Side-chain changes at an antibody interface with Corallincola polyhydroxyalkanoic acid synthase

A site that sets exposed nonpolar side chains beside charged groups and glycine-containing loops poses a chemical problem: a binder must cover the oily surface without stripping water from polar atoms it cannot pair with. An antibody Fv was varied against such a site on polyhydroxyalkanoic acid synthase from Corallincola. All structures and effects described here were computed from models of the interface, not measured.

Target, possibly a single domain of the enzyme: MAAILLVRAHDLGHDKVRELSEKVADKLAEKYGIEWQWQEELLIFTHDGGADGHLRPTEHQLEISIKLGFMLSLFKDSIETSINEQLDRLLS

Starting Fv: VH: QVQLVESGGGLIQPGGSLRLSCAVSGFSISTALLTWVRQAPGKGLEWVSVIFLSFPPNYADSVVGRFTISRDNSKNTLYLQMNSLRAEDTAVYYCASTVFDEEEESVDDYWGQGTLVTVSS VL: DIQMTQSPSTLSASVGDRVTITCRASQSIFTSLAWYQQKPGKAPKLLIYDASTLLSGVPSRFSGSGSGTEFTLTISSLQPDDFATYYCQQYFIFPKSTFGQGTKVDIK

Predicted structure:
Amino acid sequence: MAAILLVRAHDLGHDKVRELSEKVADKLAEKYGIEWQWQEELLIFTHDGGADGHLRPTEHQLEISIKLGFMLSLFKDSIETSINEQLDRLLS
Amino acid sequence: QVQLVESGGGLIQPGGSLRLSCAVSGFSISTALLTWVRQAPGKGLEWVSVIFLSFPPNYADSVVGRFTISRDNSKNTLYLQMNSLRAEDTAVYYCASTVFDEEEESVDDYWGQGTLVTVSS
Amino acid sequence: DIQMTQSPSTLSASVGDRVTITCRASQSIFTSLAWYQQKPGKAPKLLIYDASTLLSGVPSRFSGSGSGTEFTLTISSLQPDDFATYYCQQYFIFPKSTFGQGTKVDIK
Repeated sequence: MAAILLVRAHDLGHDKVRELSEKVADKLAEKYGIEWQWQEELLIFTHDGGADGHLRPTEHQLEISIKLGFMLSLFKDSIETSINEQLDRLLS
Repeated sequence: QVQLVESGGGLIQPGGSLRLSCAVSGFSISTALLTWVRQAPGKGLEWVSVIFLSFPPNYADSVVGRFTISRDNSKNTLYLQMNSLRAEDTAVYYCASTVFDEEEESVDDYWGQGTLVTVSS
Repeated sequence: DIQMTQSPSTLSASVGDRVTITCRASQSIFTSLAWYQQKPGKAPKLLIYDASTLLSGVPSRFSGSGSGTEFTLTISSLQPDDFATYYCQQYFIFPKSTFGQGTKVDIK
């Protein structure tokens, strides 16, 4: 089992970072076929390949936590690189 | 007992089409990493295509736009539709699968015997 | 695309020899590298993934090492069953992959 944990600072404020979180989730759904929903302050997502995780937007940070099942853990470095590139574009 | 059996190879003229099948027994293909790999006579291995879960299928540059990978989970069968065939597509085509064995916490690797596709006038 | 270059292309060795095969990636692939064995007329067989992890049932004389751009497959004491062609494969650009050109291990 492997995990990806990313934390990014931002100056968007709570409402805008929640909207950004939905944009990130929609991109992941489009690219990887995840399903997502809000659960209070967390955007929860799952993938049928054995991945689940959440985005936690706060006033000054966006946290992303992903647990990877064994098969997807083989691609951890690639997935993490791809997510970081998406975050760089969206938070620039 | 795990078995992958390719079929549908043969002799075809350039520009023709063939559909390869890979019948799988011994595990469910629905969660497996499924690939096609080809080997021209006397040459090395060339990765061709992959289908895995809900990820978009993907292809080598040499075949993109001409080949389509698909699967039918109810028949436990993987397919490769090959259109606009060229002489350089001549090869033995293998289907292969990588499967996680939860009991042993290990990866298993399975290959078929290959099916020969010859593209010649 | 990531090119994978193997060396040597061919080697001759005797039973009992230590054999080392090198694979170089055109860019960092971290540890997203696999090694395969293929005998004439047979399908390939996965030996190692994640650069150094042996599949269940692969003899312990096989080992893999490396990260980034340089990787090695080592057979500590070559056996008659090991005369074959060996391929490395990168799978870093998920879901695409590429193979090296192969290394043939012949009997001396």

Binder residues carry H: or L: for the heavy or light chain, target residues have no prefix, and numbering is sequential along each chain.

Variant 1 introduced H:Leu33Phe/H:Leu53Thr into the starting Fv, where H:Leu33 grazed Met71 and H:Leu53 lay against Gly49. The predicted effect was strongly positive, and this became the current lead. H:Phe33 rested on Met71, H:Thr53 met both Asp48 and Gly49, and L:Ser32 gained a hydrogen bond to the Leu74 backbone. A small polar residue may suit the acidic loop, although neither change was tested alone.

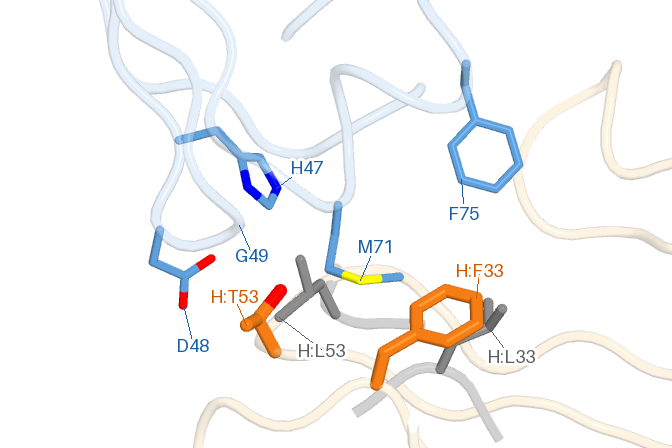
H:Leu53Thr and H:Leu33Phe near Asp48, Gly49 and Met71, with old side chains gray, new ones orange and target residues blue. Throughout, dashed lines are the polar contacts of just the one model drawn; the description keeps to bonds found in a majority of the models.

Variant 2 carried L:Phe92Asp/L:Pro95Phe. L:Phe92 had contacted Asp77 and Ser78, while L:Pro95 had no stable partner. The predicted effect was large and negative. No reliable binding arrangement emerged, so repulsion between the new carboxylate and Asp77 remained a conjecture.

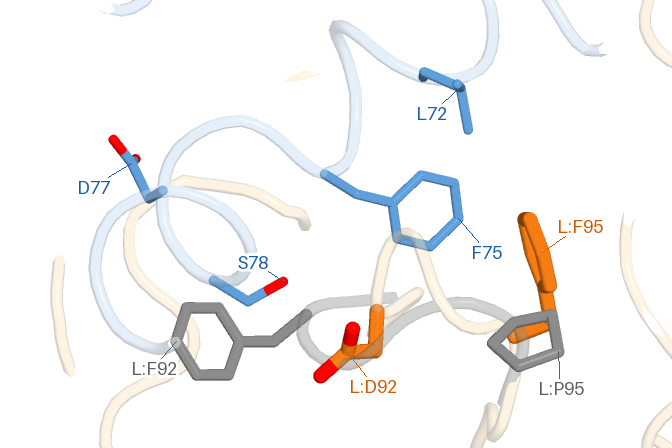
L:Phe92Asp/L:Pro95Phe overlaid on the earlier pose, near Phe75, Asp77 and Ser78.

Variant 3, H:Thr53Gly/H:Phe100Ala/L:Tyr91Ile, replaced residues touching Asp48 and Gly49, Phe70, and Leu74 and Phe75, respectively. A strongly negative effect was predicted. H:Gly53 only brushed Asp48, H:Ala100 met Met71 instead of Phe70, and L:Ile91 kept just Phe75. Together the smaller side chains probably covered too little surface.

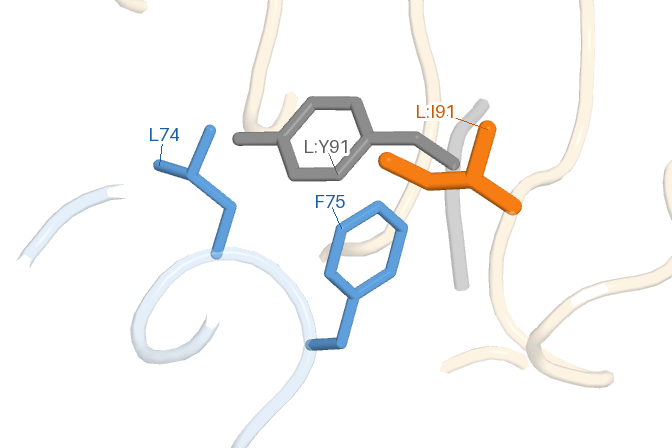
L:Tyr91Ile beside Leu74 and Phe75.

Variant 4, L:Tyr91Trp, enlarged the ring lying against Leu74 and Phe75. Its predicted effect was negative. Tryptophan retained Phe75 but not Leu74, and the L:Ser32 hydrogen bond disappeared. Despite gains nearby, the larger ring apparently fitted less well.

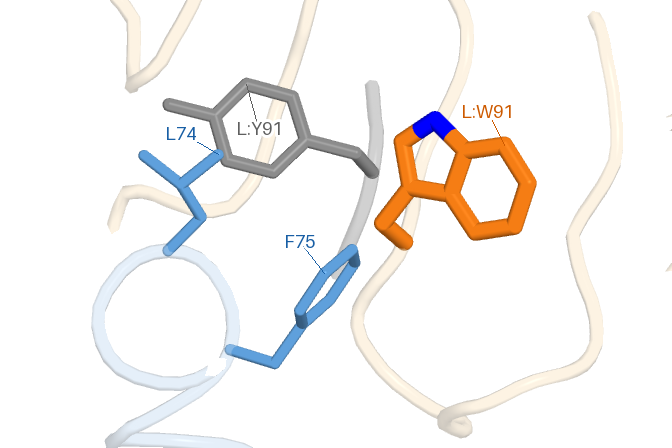
L:Tyr91Trp beside Leu74 and Phe75.

In variant 5, H:Phe100Leu replaced an aromatic partner of Phe70. The predicted effect was negative. Leucine reached Phe70, Met71 and Leu74, but H:Thr98 lost Met71, H:Val107 lost Phe70 and L:Ser32 lost its hydrogen bond, which may have outweighed the gains.

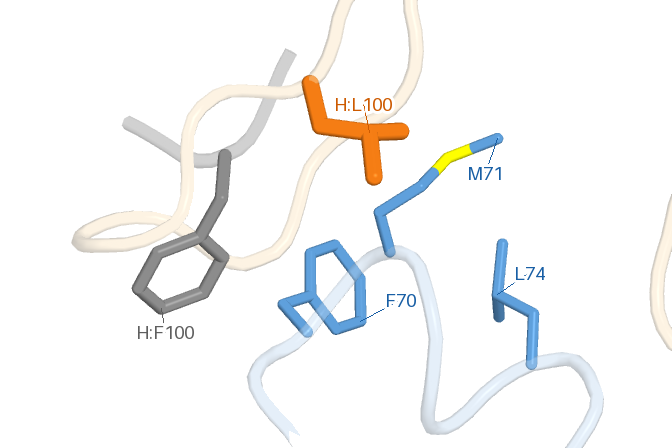
H:Phe100Leu with Phe70, Met71 and Leu74.

Variant 6 was H:Phe52Leu/L:Phe92Asn. The first ring had touched Gly49, Met71 and Leu72, the second Asp77 and Ser78. The pair had a strongly negative predicted effect. H:Leu52 made no lasting contact and L:Asn92 merely skimmed Ser78, suggesting that the replacements lacked the reach of the rings.

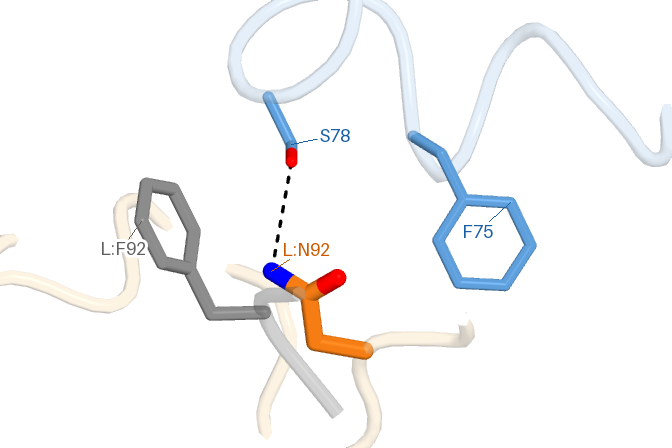
L:Phe92Asn near Phe75 and Ser78, with the old binder overlaid on the new pose.

Variant 7, H:Ser54Arg, altered a serine hydrogen-bonded to Asp48. The effect was predicted to be negative, even though arginine formed salt bridges with Glu35 and Asp48. Those bridges may not have repaid the cost of desolvating and ordering a long, charged side chain.

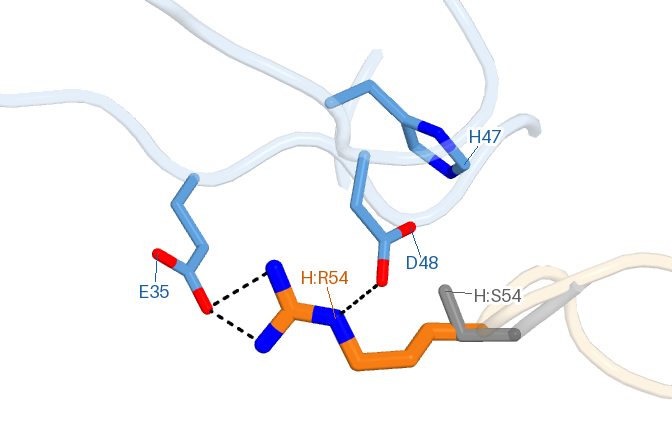
H:Ser54Arg with Glu35, His47 and Asp48.

Variant 8, L:Tyr49Ile/L:Tyr91Ile, exchanged a framework tyrosine on Phe70 and Leu74 and a loop tyrosine on Leu74 and Phe75. The predicted effect was sharply negative. L:Ile49 hardly reached its partners and L:Ile91 held only Phe75, so poorer coverage of Leu74 was a likely cause.

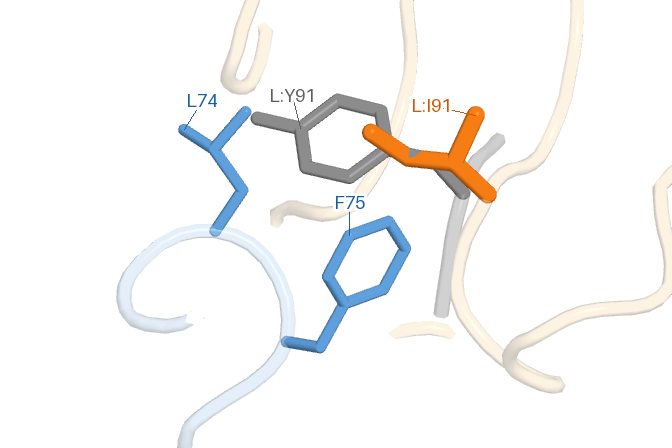
L:Tyr91Ile next to Leu74 and Phe75.

Variant 9, H:Phe100Val, again replaced the ring resting on Phe70. A positive effect was predicted, making this the current lead. Valine touched Phe70 and Met71, while H:Glu102 reached Gly69 and hydrogen-bonded to the Phe70 backbone. Alanine had allowed the same bond and leucine had not, so a short side chain probably let this loop settle closer.

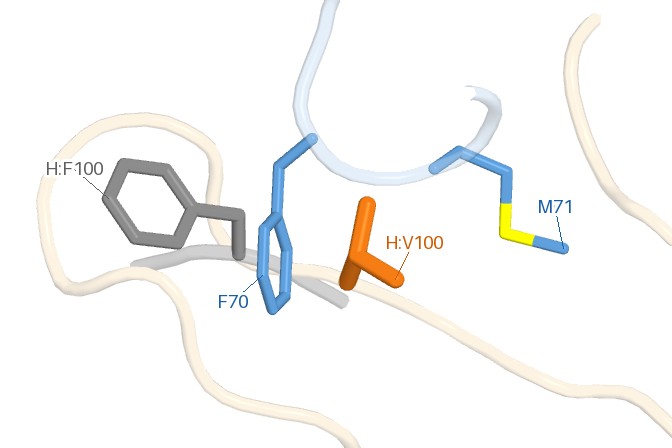
H:Phe100Val with Phe70 and Met71.

Variant 10, H:Phe33Leu/H:Leu34Asn, restored the original leucine where phenylalanine met Met71 and Phe75, and altered a neighbor with no persistent target contact. The predicted effect was positive, and both changes were carried forward. H:Leu33 kept Phe75 and H:Asn34 found no target partner, so the contacts did not explain the gain.

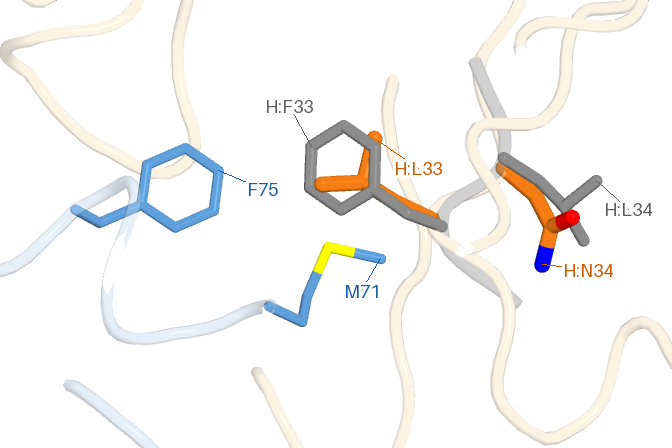
H:Phe33Leu/H:Leu34Asn near Met71 and Phe75.

Variant 11 combined H:Thr53Val/H:Ser54Phe/L:Phe94Met. The threonine had touched Asp48 and Gly49, the serine had hydrogen-bonded to Asp48, and the phenylalanine had met Phe75. Their joint predicted effect was negative. H:Val53 disengaged, H:Phe54 spread over His47, Gly49, Gly50 and Leu72, and L:Met94 kept Phe75. The new nonpolar contact perhaps failed to offset the lost bonds to Asp48.

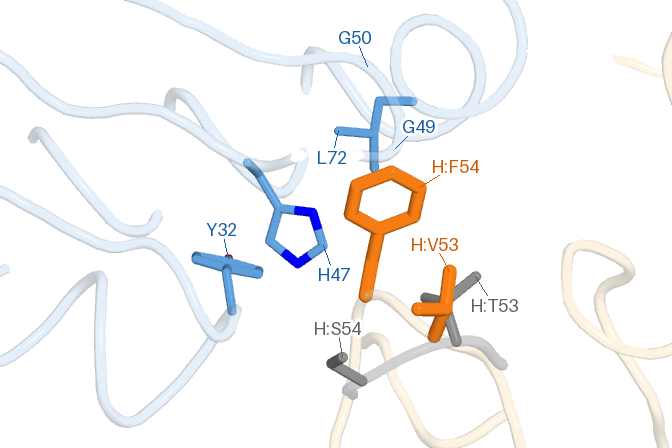
H:Thr53Val/H:Ser54Phe near His47, Gly49 and Leu72, with the old binder overlaid on the new pose.

In variant 12, H:Pro56Asn/H:Ser106Ile replaced a proline against Lys31 and Tyr32 and a serine grazing Phe70. A negative effect was predicted. H:Asn56 instead hydrogen-bonded to the Glu30 backbone, while H:Ile106 stayed peripheral. Proline's packing and rigidity may have been worth more than the new bond.

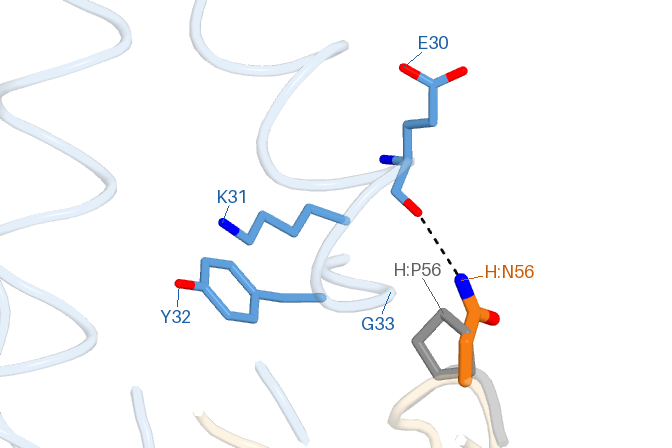
H:Pro56Asn with Glu30, Lys31 and Tyr32.

Variant 13, H:Thr98Tyr/H:Ser106Asn/L:Ile93Gln, changed residues in marginal contact with Met71, Phe70 and Ser78, respectively. With a positive predicted effect, it became the current lead. The replacements remained just as marginal, and the contacts offered no explanation.

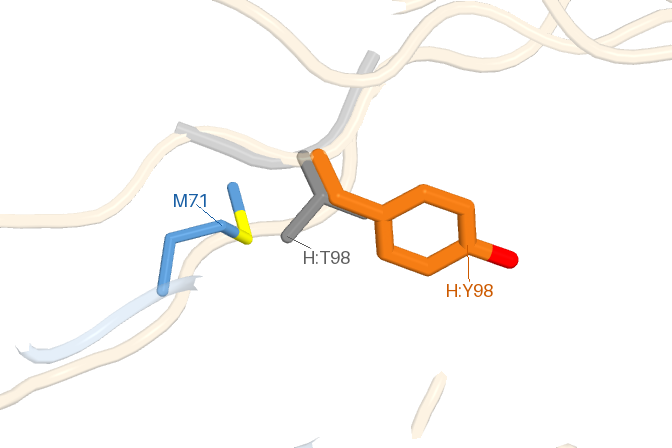
H:Thr98Tyr near Met71.

Variant 14 carried H:Ser54Arg/H:Phe55Lys/L:Ser32Phe. H:Ser54 had bonded to Asp48, H:Phe55 had nestled among Tyr32, His47 and Leu72, and L:Ser32 had brushed Leu74. The predicted effect was strongly negative, and the Fv could not be placed with confidence. The arginine had already been unfavorable alone, and putting a charge in place of the ring plausibly added to the cost.

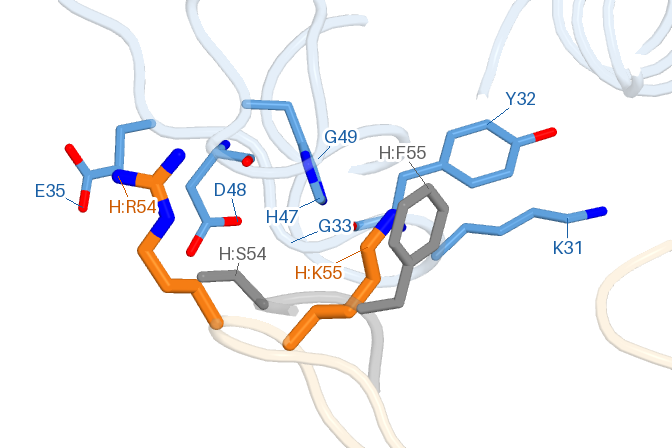
H:Ser54Arg/H:Phe55Lys overlaid on the earlier pose, near Tyr32, His47 and Asp48.

Variant 15, H:Phe55Ala/H:Tyr98Trp/L:Tyr91Thr, changed the same phenylalanine along with tyrosines skimming Met71 and resting on Phe75. A large negative effect was predicted. H:Ala55 touched only Gly33, and H:Pro56 lost Lys31 and Tyr32. H:Trp98 grazed Phe70, while L:Thr91 kept Phe75 and bonded to the Leu74 backbone. Lost aromatic packing probably contributed.

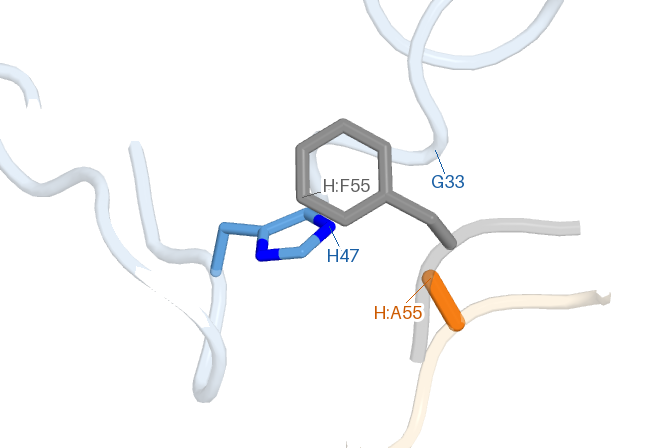
H:Phe55Ala near Gly33 and His47, with the old binder overlaid on the new pose.

Variant 16, L:Phe94Val, shortened a side chain spanning Leu72 and Phe75. This single change had a strongly negative predicted effect. The binder shifted, valine met Leu74, and H:Phe52 and H:Phe55 moved onto Phe75. The light-chain ring thus appeared to help fix the orientation of the Fv.

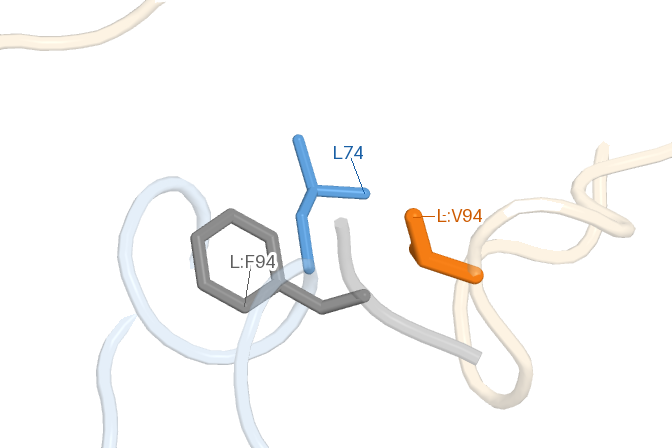
L:Phe94Val near Leu74, with the old binder overlaid on the new pose.

Variant 17 was H:Asn58Gln/H:Val100Leu/L:Gln93Ile. The asparagine had no regular partner, the valine contacted Phe70 and Met71, and the glutamine brushed Ser78. The predicted effect was negative and large. H:Leu100 kept only Phe70, the other replacements gained nothing, and H:Glu102 lost Gly69 and Phe70. This fitted the idea that leucine hindered the loop's approach, though its share was not isolated.

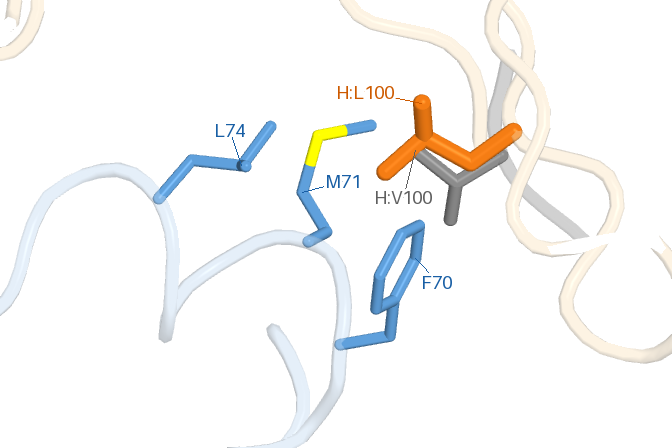
H:Val100Leu with Phe70, Met71 and Leu74.

Variant 18, H:Ser54Pro/L:Phe94Trp, replaced the serine bonded to Asp48 and the ring on Leu72 and Phe75. The effect was predicted to be strongly negative. Proline touched His47 and Asp48, tryptophan kept only Phe75, and H:Thr53 left Asp48 and Gly49. Proline has neither a hydroxyl nor a backbone NH to donate, which probably loosened this edge, and tryptophan may also have fitted poorly.

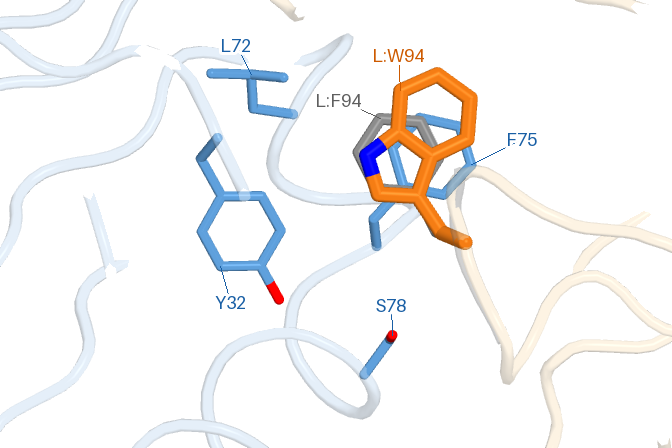
L:Phe94Trp with Tyr32, Leu72, Phe75 and Ser78.

The best design overall was variant 13, which differed from the start by H:Leu34Asn/H:Leu53Thr/H:Thr98Tyr/H:Phe100Val/H:Ser106Asn/L:Ile93Gln. The combined predicted effect was strongly positive, and the interface was modelled with confidence.

Final Fv: VH: QVQLVESGGGLIQPGGSLRLSCAVSGFSISTALNTWVRQAPGKGLEWVSVIFTSFPPNYADSVVGRFTISRDNSKNTLYLQMNSLRAEDTAVYYCASYVVDEEEENVDDYWGQGTLVTVSS VL: DIQMTQSPSTLSASVGDRVTITCRASQSIFTSLAWYQQKPGKAPKLLIYDASTLLSGVPSRFSGSGSGTEFTLTISSLQPDDFATYYCQQYFQFPKSTFGQGTKVDIK

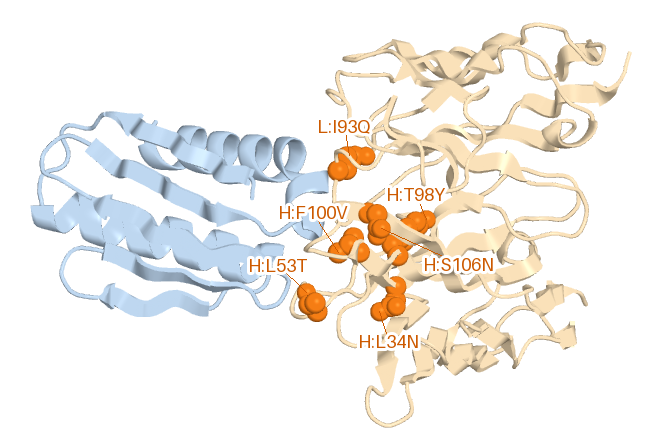
The whole final complex, with the target pale blue, the binder pale orange and side chains differing from the start as orange spheres.

The predictions favored aromatic coverage of the helical patch from Phe70 to Ser78 and its surroundings, supplied by H:Phe52, H:Phe55, L:Tyr49, L:Tyr91, L:Phe92 and L:Phe94. Single changes supported L:Tyr91 and L:Phe94, whereas the evidence for the others came from combinations. Beside Asp48 they favored the small hydroxyl-bearing H:Thr53 and H:Ser54, with H:Pro56 against Lys31 and Tyr32. At Phe70 and Met71 they preferred the compact H:Val100, with H:Glu102 reaching the target backbone. They disfavored shrinking the listed rings or replacing them with charges, enlarging L:Tyr91 to tryptophan, substituting leucine for H:Val100, and trading H:Ser54 for a bulky residue or proline, even where new contacts or salt bridges appeared.